# Mutating a minibinder against a Paraphaeosphaeria CheY-like protein

The target was a CheY-like protein, or possibly one domain of it, from the fungus Paraphaeosphaeria. The binding site spanned one helix face and a neighbouring loop.

Target sequence: MAQPTIEASTQQQPRPNLRPKVGSTGIFVLIVEDNHINRIVCLKVLERQGHTVATVGNGQEALDFLCKTSGNRQPNLVFMDTSMPVMDGYEATRRIRRDAGMFDERMRTVPIIGLTANALRGVREQILEAGMDDYIAAPIRPRDLQVAVMRWISPKGP

Starting minibinder, 64 residues: MTDVEDFQKYYEIVKPYVLKALRAGNRARAEEIAGMIIYFAEKNVADPDERRRAIEQAARILDQ

This is the structural model for those sequences.
Amino acid sequence: MAQPTIEASTQQQPRPNLRPKVGSTGIFVLIVEDNHINRIVCLKVLERQGHTVATVGNGQEALDFLCKTSGNRQPNLVFMDTSMPVMDGYEATRRIRRDAGMFDERMRTVPIIGLTANALRGVREQILEAGMDDYIAAPIRPRDLQVAVMRWISPKGP
Amino acid sequence: MTDVEDFQKYYEIVKPYVLKALRAGNRARAEEIAGMIIYFAEKNVADPDERRRAIEQAARILDQ
């Protein structure tokens, strides 16, 4: 991984960035949702807002996806359904937060927004105990996704 | 934006999947998906007249 390709000329010129990030309100979002229609809604709303979006159908697929993107562009934000077959969003989040062997510190601290069927008493406590940062109650409105991105992705950089 | 605008975005995204299920002869699935659109309108469109129109718009998909 040593990239010694430093400017060899007598005058330094920054290399053009072929992946333009100008106007970089676009981020990489992972949607973890087992309902096909809910996945499509989240995908299309966020893509139309200029974001790059990946989707998976359960917590295990989320872990597999995140392991495969190690060393590449990682998601900036995760929307995680709390109730899914195979592995639910609470367990998936706990594994992401706690497994330093599998996930680097950036991924272990990525904003994770729970998608929950309702906002009954105790849901907020479950969200926080699992290590999620916030939640959105169903049905998920296009505005909820937009607001979450704006809230959890800093406009001032770090 | 407005709750009606949220509904219209949701409707336009989901409507093709109701139609896909109808084309496949799976009316039960089409009704389930259209029901999601109706439920969205019931929960998110506050004005009663706009809510009724949104529900009627969603129900009309099943007639196509």

The target helix presented nonpolar Ile37, Ile40, Val41 and Val45 alongside His36, Lys44 and Arg48. Nearby, Pro139, Arg141, Pro142 and Arg143 ran from the loop into another helix. All structures and binding changes described here were predicted by a computational model, not observed in experiments. Each step mutated the parent sequence, meaning the best design so far, and was compared with it.

Step 1. The Met36Trp variant was predicted to be strongly detrimental. Met36, in the binder's second helix, had rested against target Ile37, and with tryptophan there the binder could not be placed reliably. The rigid indole may have been too bulky for a space that suited flexible methionine.

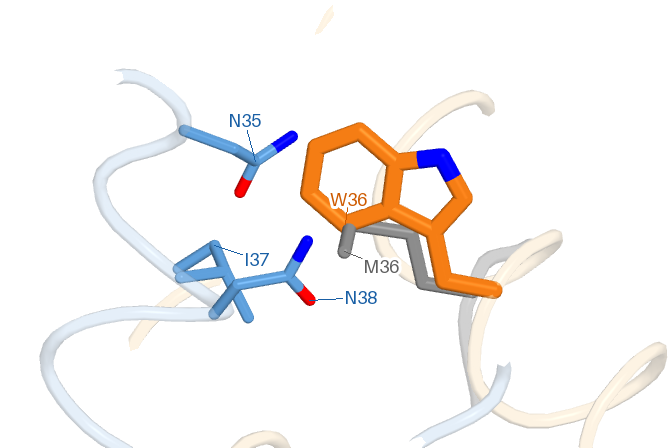
Met36Trp near target Asn35, Ile37 and Asn38, with the old side chain gray, the new one orange and target residues blue. In every panel, a dashed line is a polar contact in that particular model; the text follows the consensus of the predictions, so the two can differ.

Step 2. The binder with Tyr39Glu was predicted to underperform the parent sequence by far. Tyr39, in the second helix, had lain against target Pro139, and the variant had no dependable bound structure. Aromatic rings pair well with proline, and a charged glutamate probably made a poor substitute.

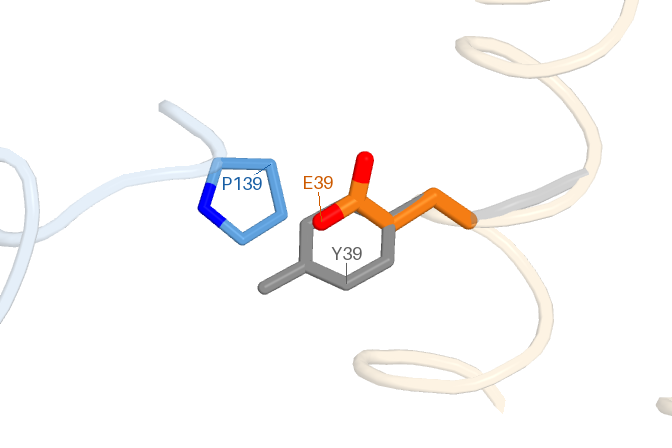
Tyr39Glu overlaid on the parent complex, beside target Pro139.

Step 3. Per the model, binding after Ile13Val + Tyr17Leu moved sharply downward. In the first helix, Ile13 had touched target Ile40, Val41 and Lys44, while Tyr17 had met His36, Ile37 and Ile40. Docking became uncertain, perhaps because smaller side chains covered less of the target helix, but neither mutation could be blamed alone.

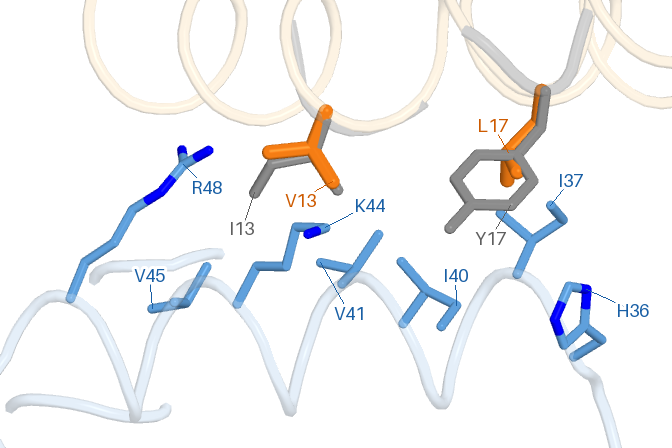
Ile13Val + Tyr17Leu overlaid on the parent complex, near target His36, Ile37, Ile40, Val41 and Lys44.

Step 4. What Phe40Val did, basically, was greatly reduce predicted binding. From the second helix, Phe40 had spanned target Pro139, Arg141 and Pro142. No convincing complex emerged with valine, which was probably too short to cover that stretch.

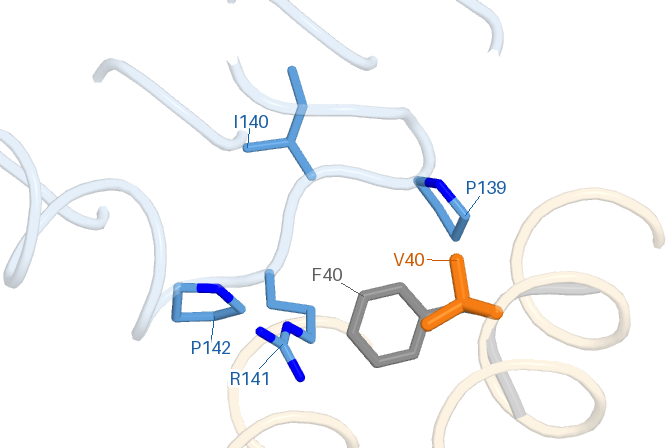
Phe40Val overlaid on the parent complex, near target Pro139, Arg141 and Pro142.

Step 5. The computed verdict on Asp6Gln was strongly detrimental. Asp6, in the first helix, had touched target Arg141 and Pro142 and hydrogen-bonded to the Arg143 backbone. A short carboxylate suits the exposed backbone amides at the start of a helix, which may explain why longer, neutral glutamine left the binder's position unresolved.

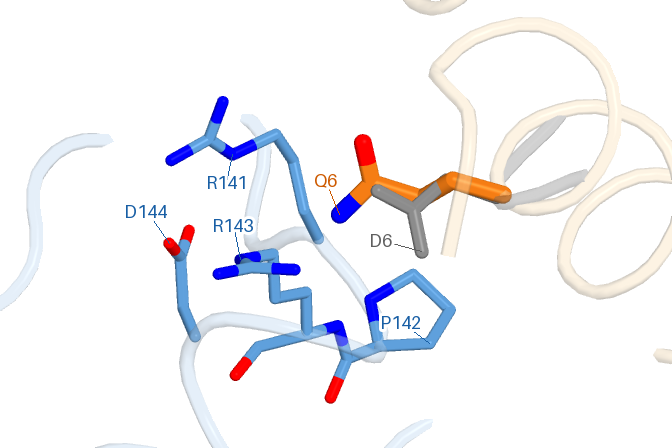
Asp6Gln overlaid on the parent complex, near target Arg141, Pro142 and Arg143.

Step 6. The binder with Tyr10Gln + Lys43Asn fell far short of the parent sequence in predicted binding. Tyr10, in the first helix, had contacted target Val41, and Lys43, in the second, had contacted Pro139. Both replacements offered less nonpolar surface, a possible reason that no reliable complex formed, though their effects were not separated.

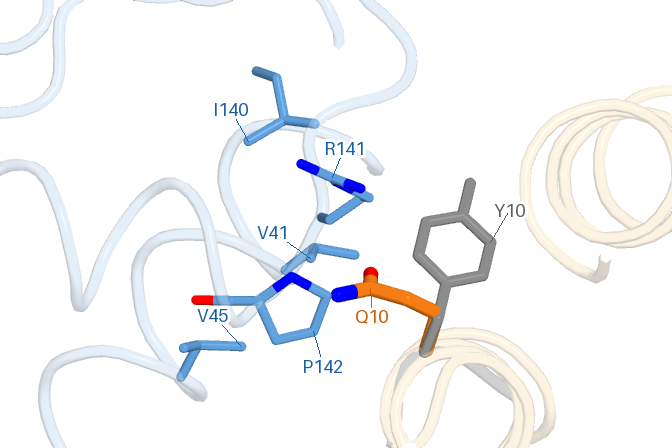
Tyr10Gln overlaid on the parent complex, near target Val41, Val45 and Pro142.

Step 7. Modelled binding after Lys43Phe dropped steeply. Lysine had leaned on target Pro139 from the second helix, but the variant could not be docked with confidence. An aromatic ring can suit proline, so that contact alone did not explain the loss.

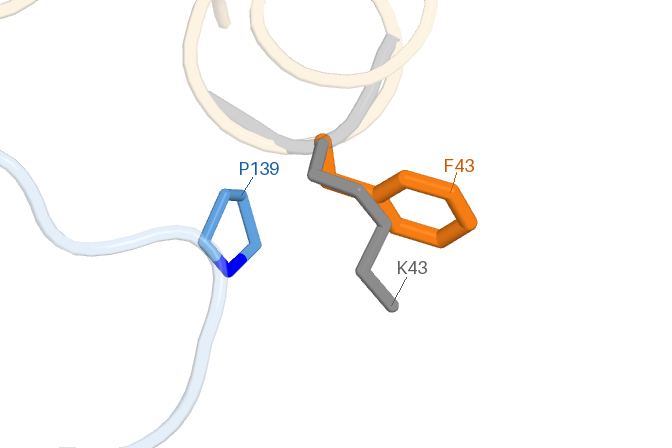
Lys43Phe overlaid on the parent complex, beside target Pro139.

Step 8. What Met1Ser + Tyr17Glu did was boost predicted binding. At the binder's N-terminus, Met1 had only grazed target Arg143, and Ser1 made no lasting contact, although neighbouring Thr2 now met that arginine. Glu17 kept the contact with target Ile37 and hydrogen-bonded to His36, which tyrosine had merely rested against. That bond plausibly helped, but neither mutation was tested alone. Both entered the parent sequence.

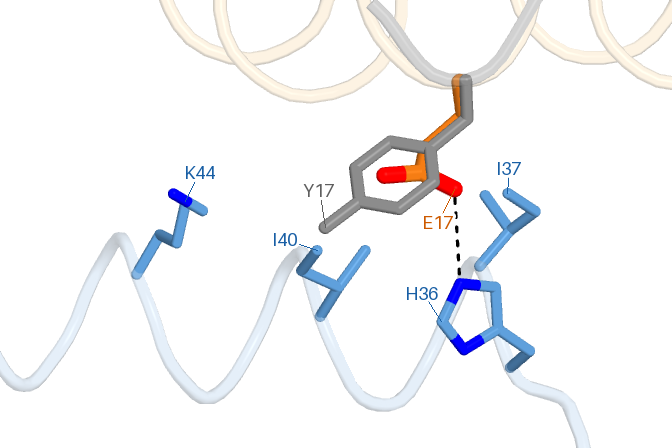
Tyr17Glu near target His36, Ile37, Ile40 and Lys44.

Step 9. The model judged Asp6Asn + Phe40Leu strongly detrimental. In this parent, Asp6 had formed both a backbone hydrogen bond and a salt bridge with target Arg143, while Phe40 had covered Pro139, Arg141 and Pro142. Losing the charge, the ring or both could explain why the variant found no clear placement.

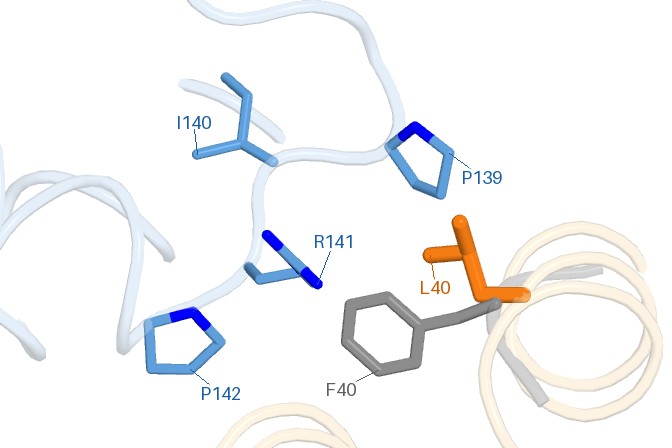
Phe40Leu overlaid on the parent complex, near target Pro139, Arg141 and Pro142.

Step 10. The binder with Thr2Pro was predicted to outbind the parent sequence. Proline only brushed target Arg143, where threonine had made steady contact, but binder Asp3 gained a salt bridge to that arginine. Proline often fits the start of a helix and may have steadied this end of the first one. The mutation was carried forward.

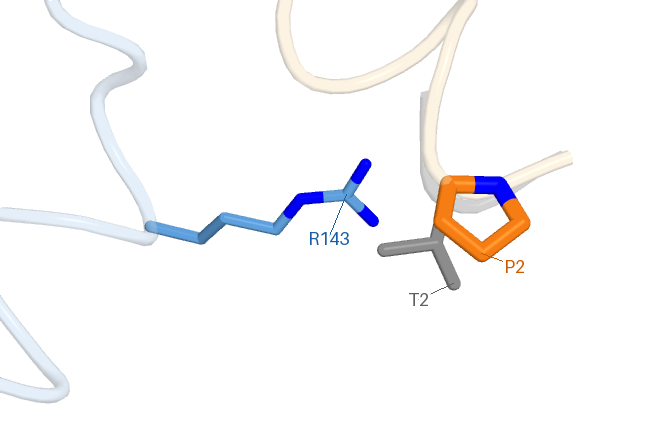
Thr2Pro beside target Arg143.

Step 11. Per the model, binding after Ala21Pro moved neither up nor down to any clear degree. Neither residue at this first-helix position made persistent contact with the target, which probably explained the indifference. The parent sequence kept alanine.

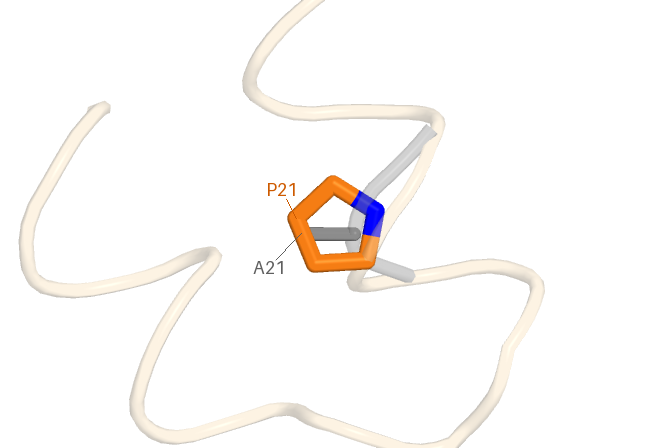
Ala21Pro, with the parent binder overlaid on the variant complex and no target residue close enough to draw.

Step 12. What Tyr10Arg did was severely reduce predicted binding. Tyr10 had covered target Val41, and with arginine the bound arrangement became doubtful. A charged group probably suited this nonpolar spot poorly, a reading consistent with the earlier variant containing polar glutamine here.

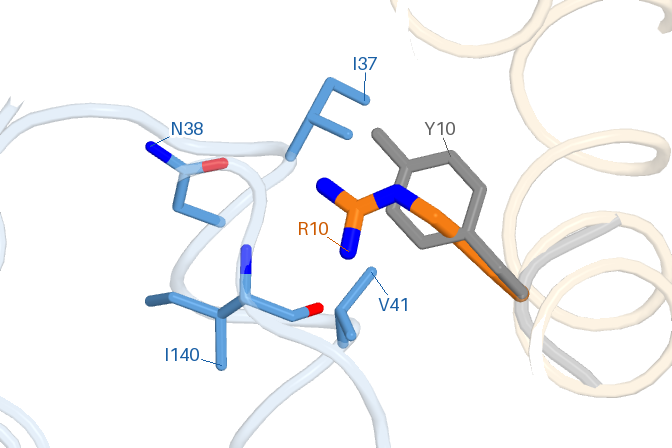
Tyr10Arg overlaid on the parent complex, near target Ile37, Asn38, Val41 and Ile140.

Step 13. The Val14Phe variant was computed to be strongly detrimental. Val14, in the first helix, had sat against target Ile37, and phenylalanine yielded no trustworthy complex. Since both are hydrophobic, crowding seemed the likely cause, as with tryptophan at binder position 36.

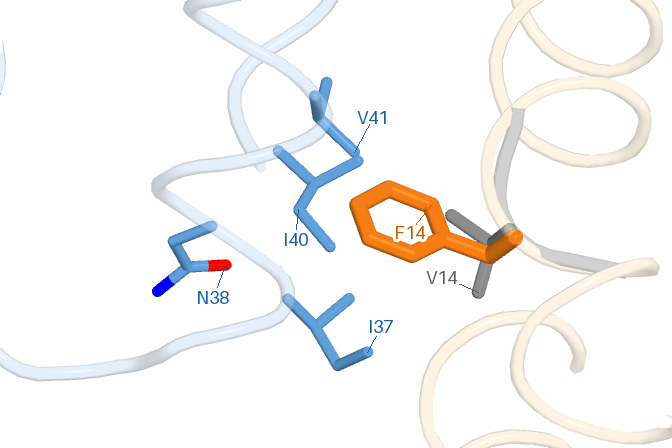
Val14Phe overlaid on the parent complex, near target Ile37, Ile40 and Val41.

Step 14. The binder with Glu17Ser was expected to underperform the parent sequence by a wide margin. Glu17 had hydrogen-bonded to target His36 and touched Ile37 and Ile40, whereas the variant lacked a well-defined position. Serine can also form hydrogen bonds, but it probably lacked the reach of glutamate or the original tyrosine.

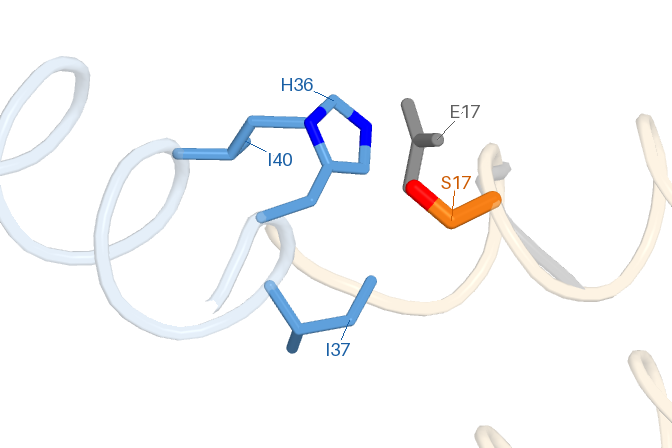
Glu17Ser overlaid on the parent complex, near target His36, Ile37 and Ile40.

Step 15. Modelled binding after Glu17Asp + Ile33Glu moved far downward. Glu17 had reached target His36, and Ile33, in the second helix, had helped enclose Ile37. The shorter aspartate may have missed the histidine, or the new charge may have been unwelcome beside the isoleucine. With paired mutations and no reliable structure, the cause stayed open.

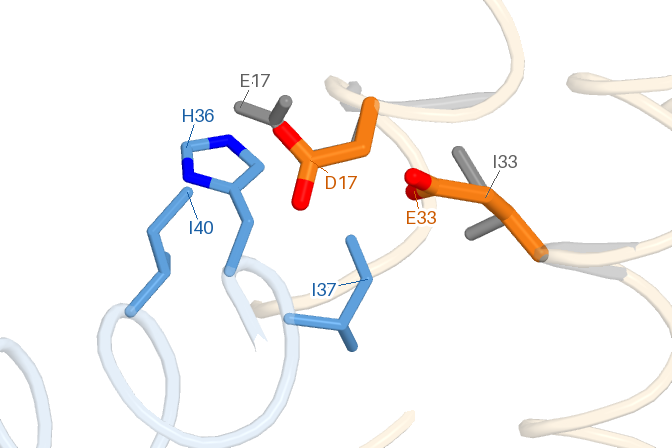
Glu17Asp + Ile33Glu overlaid on the parent complex, near target His36, Ile37 and Ile40.

Step 16. What Lys9Leu did, basically, was boost predicted binding. Lys9, in the first helix, had touched only target Pro142, while leucine also reached Val45 and Arg48. Binder Glu12 gained a salt bridge to Arg48, and binder Asp3 lost its bridge to Arg143. Leucine probably improved nonpolar packing while removing a positive charge near the target's arginine. It joined the parent sequence.

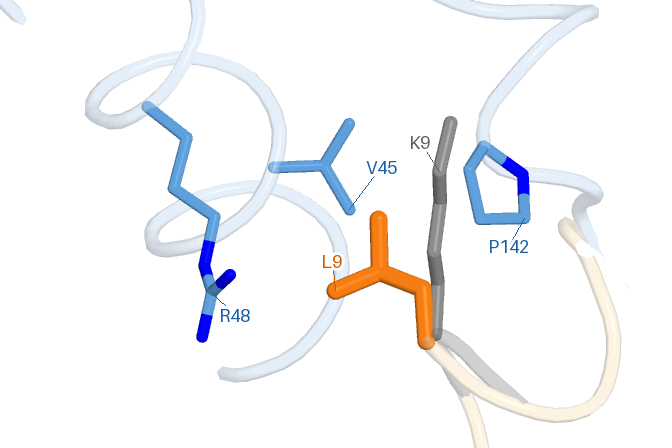
Lys9Leu near target Val45, Arg48 and Pro142.

Step 17. The predicted verdict on Asp6Trp was detrimental. Tryptophan still touched target Pro142 and Arg143, added Arg15, Pro16 and Gln146, and hydrogen-bonded to the backbone of Pro14 instead of Arg143. Binder Pro2 and Glu5 also reached target Arg15, the latter through a salt bridge. However, binder Leu9 lost target Val45, and binder Phe40 lost Pro139. The new peripheral contacts apparently did not repay these central losses, and aspartate stayed.

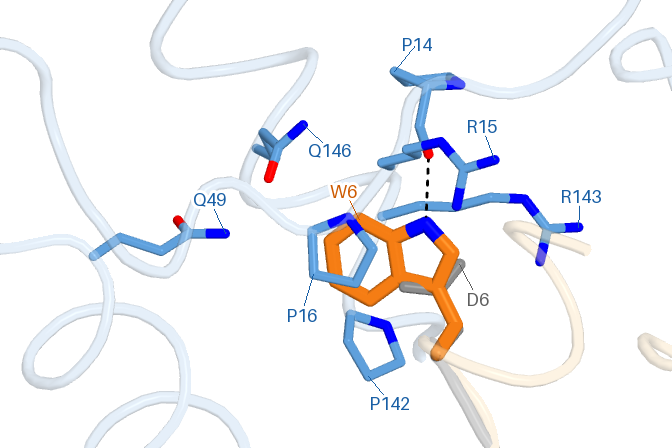
Asp6Trp, with the parent binder overlaid on the variant complex, near target Pro14, Arg15, Pro16, Pro142 and Arg143.

The best design came from step 16 and carried Met1Ser + Thr2Pro + Lys9Leu + Tyr17Glu. It was predicted to bind far better than the starting design, with a confidently modelled interface.

Final sequence: SPDVEDFQLYYEIVKPEVLKALRAGNRARAEEIAGMIIYFAEKNVADPDERRRAIEQAARILDQ

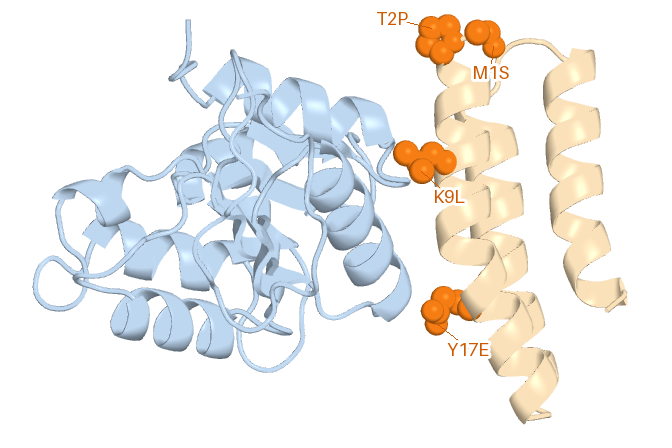
The final complex, with the target pale blue, the binder pale orange and side chains that differ from the start as orange spheres.

Against the target helix, the predictions favored closely fitted hydrophobic side chains. Binder Val14, Ile33 and Met36 surrounded target Ile37, binder Tyr10 and Ile13 covered Val41, and binder Leu9 linked Val45 with Pro142. Over the target's proline-bearing loop, they favored aromatic rings at binder positions 39 and 40, with lysine retained at 43. The evidence for Ile13 and Ile33 was less direct, since they changed only in pairs of mutations.

At the edges, the favored design placed acidic residues: Asp6 at the backbone of target Arg143, Glu12 at Arg48 and Glu17 at His36. The predictions also preferred proline at binder position 2. They argued against large aromatics at positions 6, 14, 36 and 43, against exchanging the tyrosines at 10 and 39 for charged residues, and against short side chains at 17 and 40.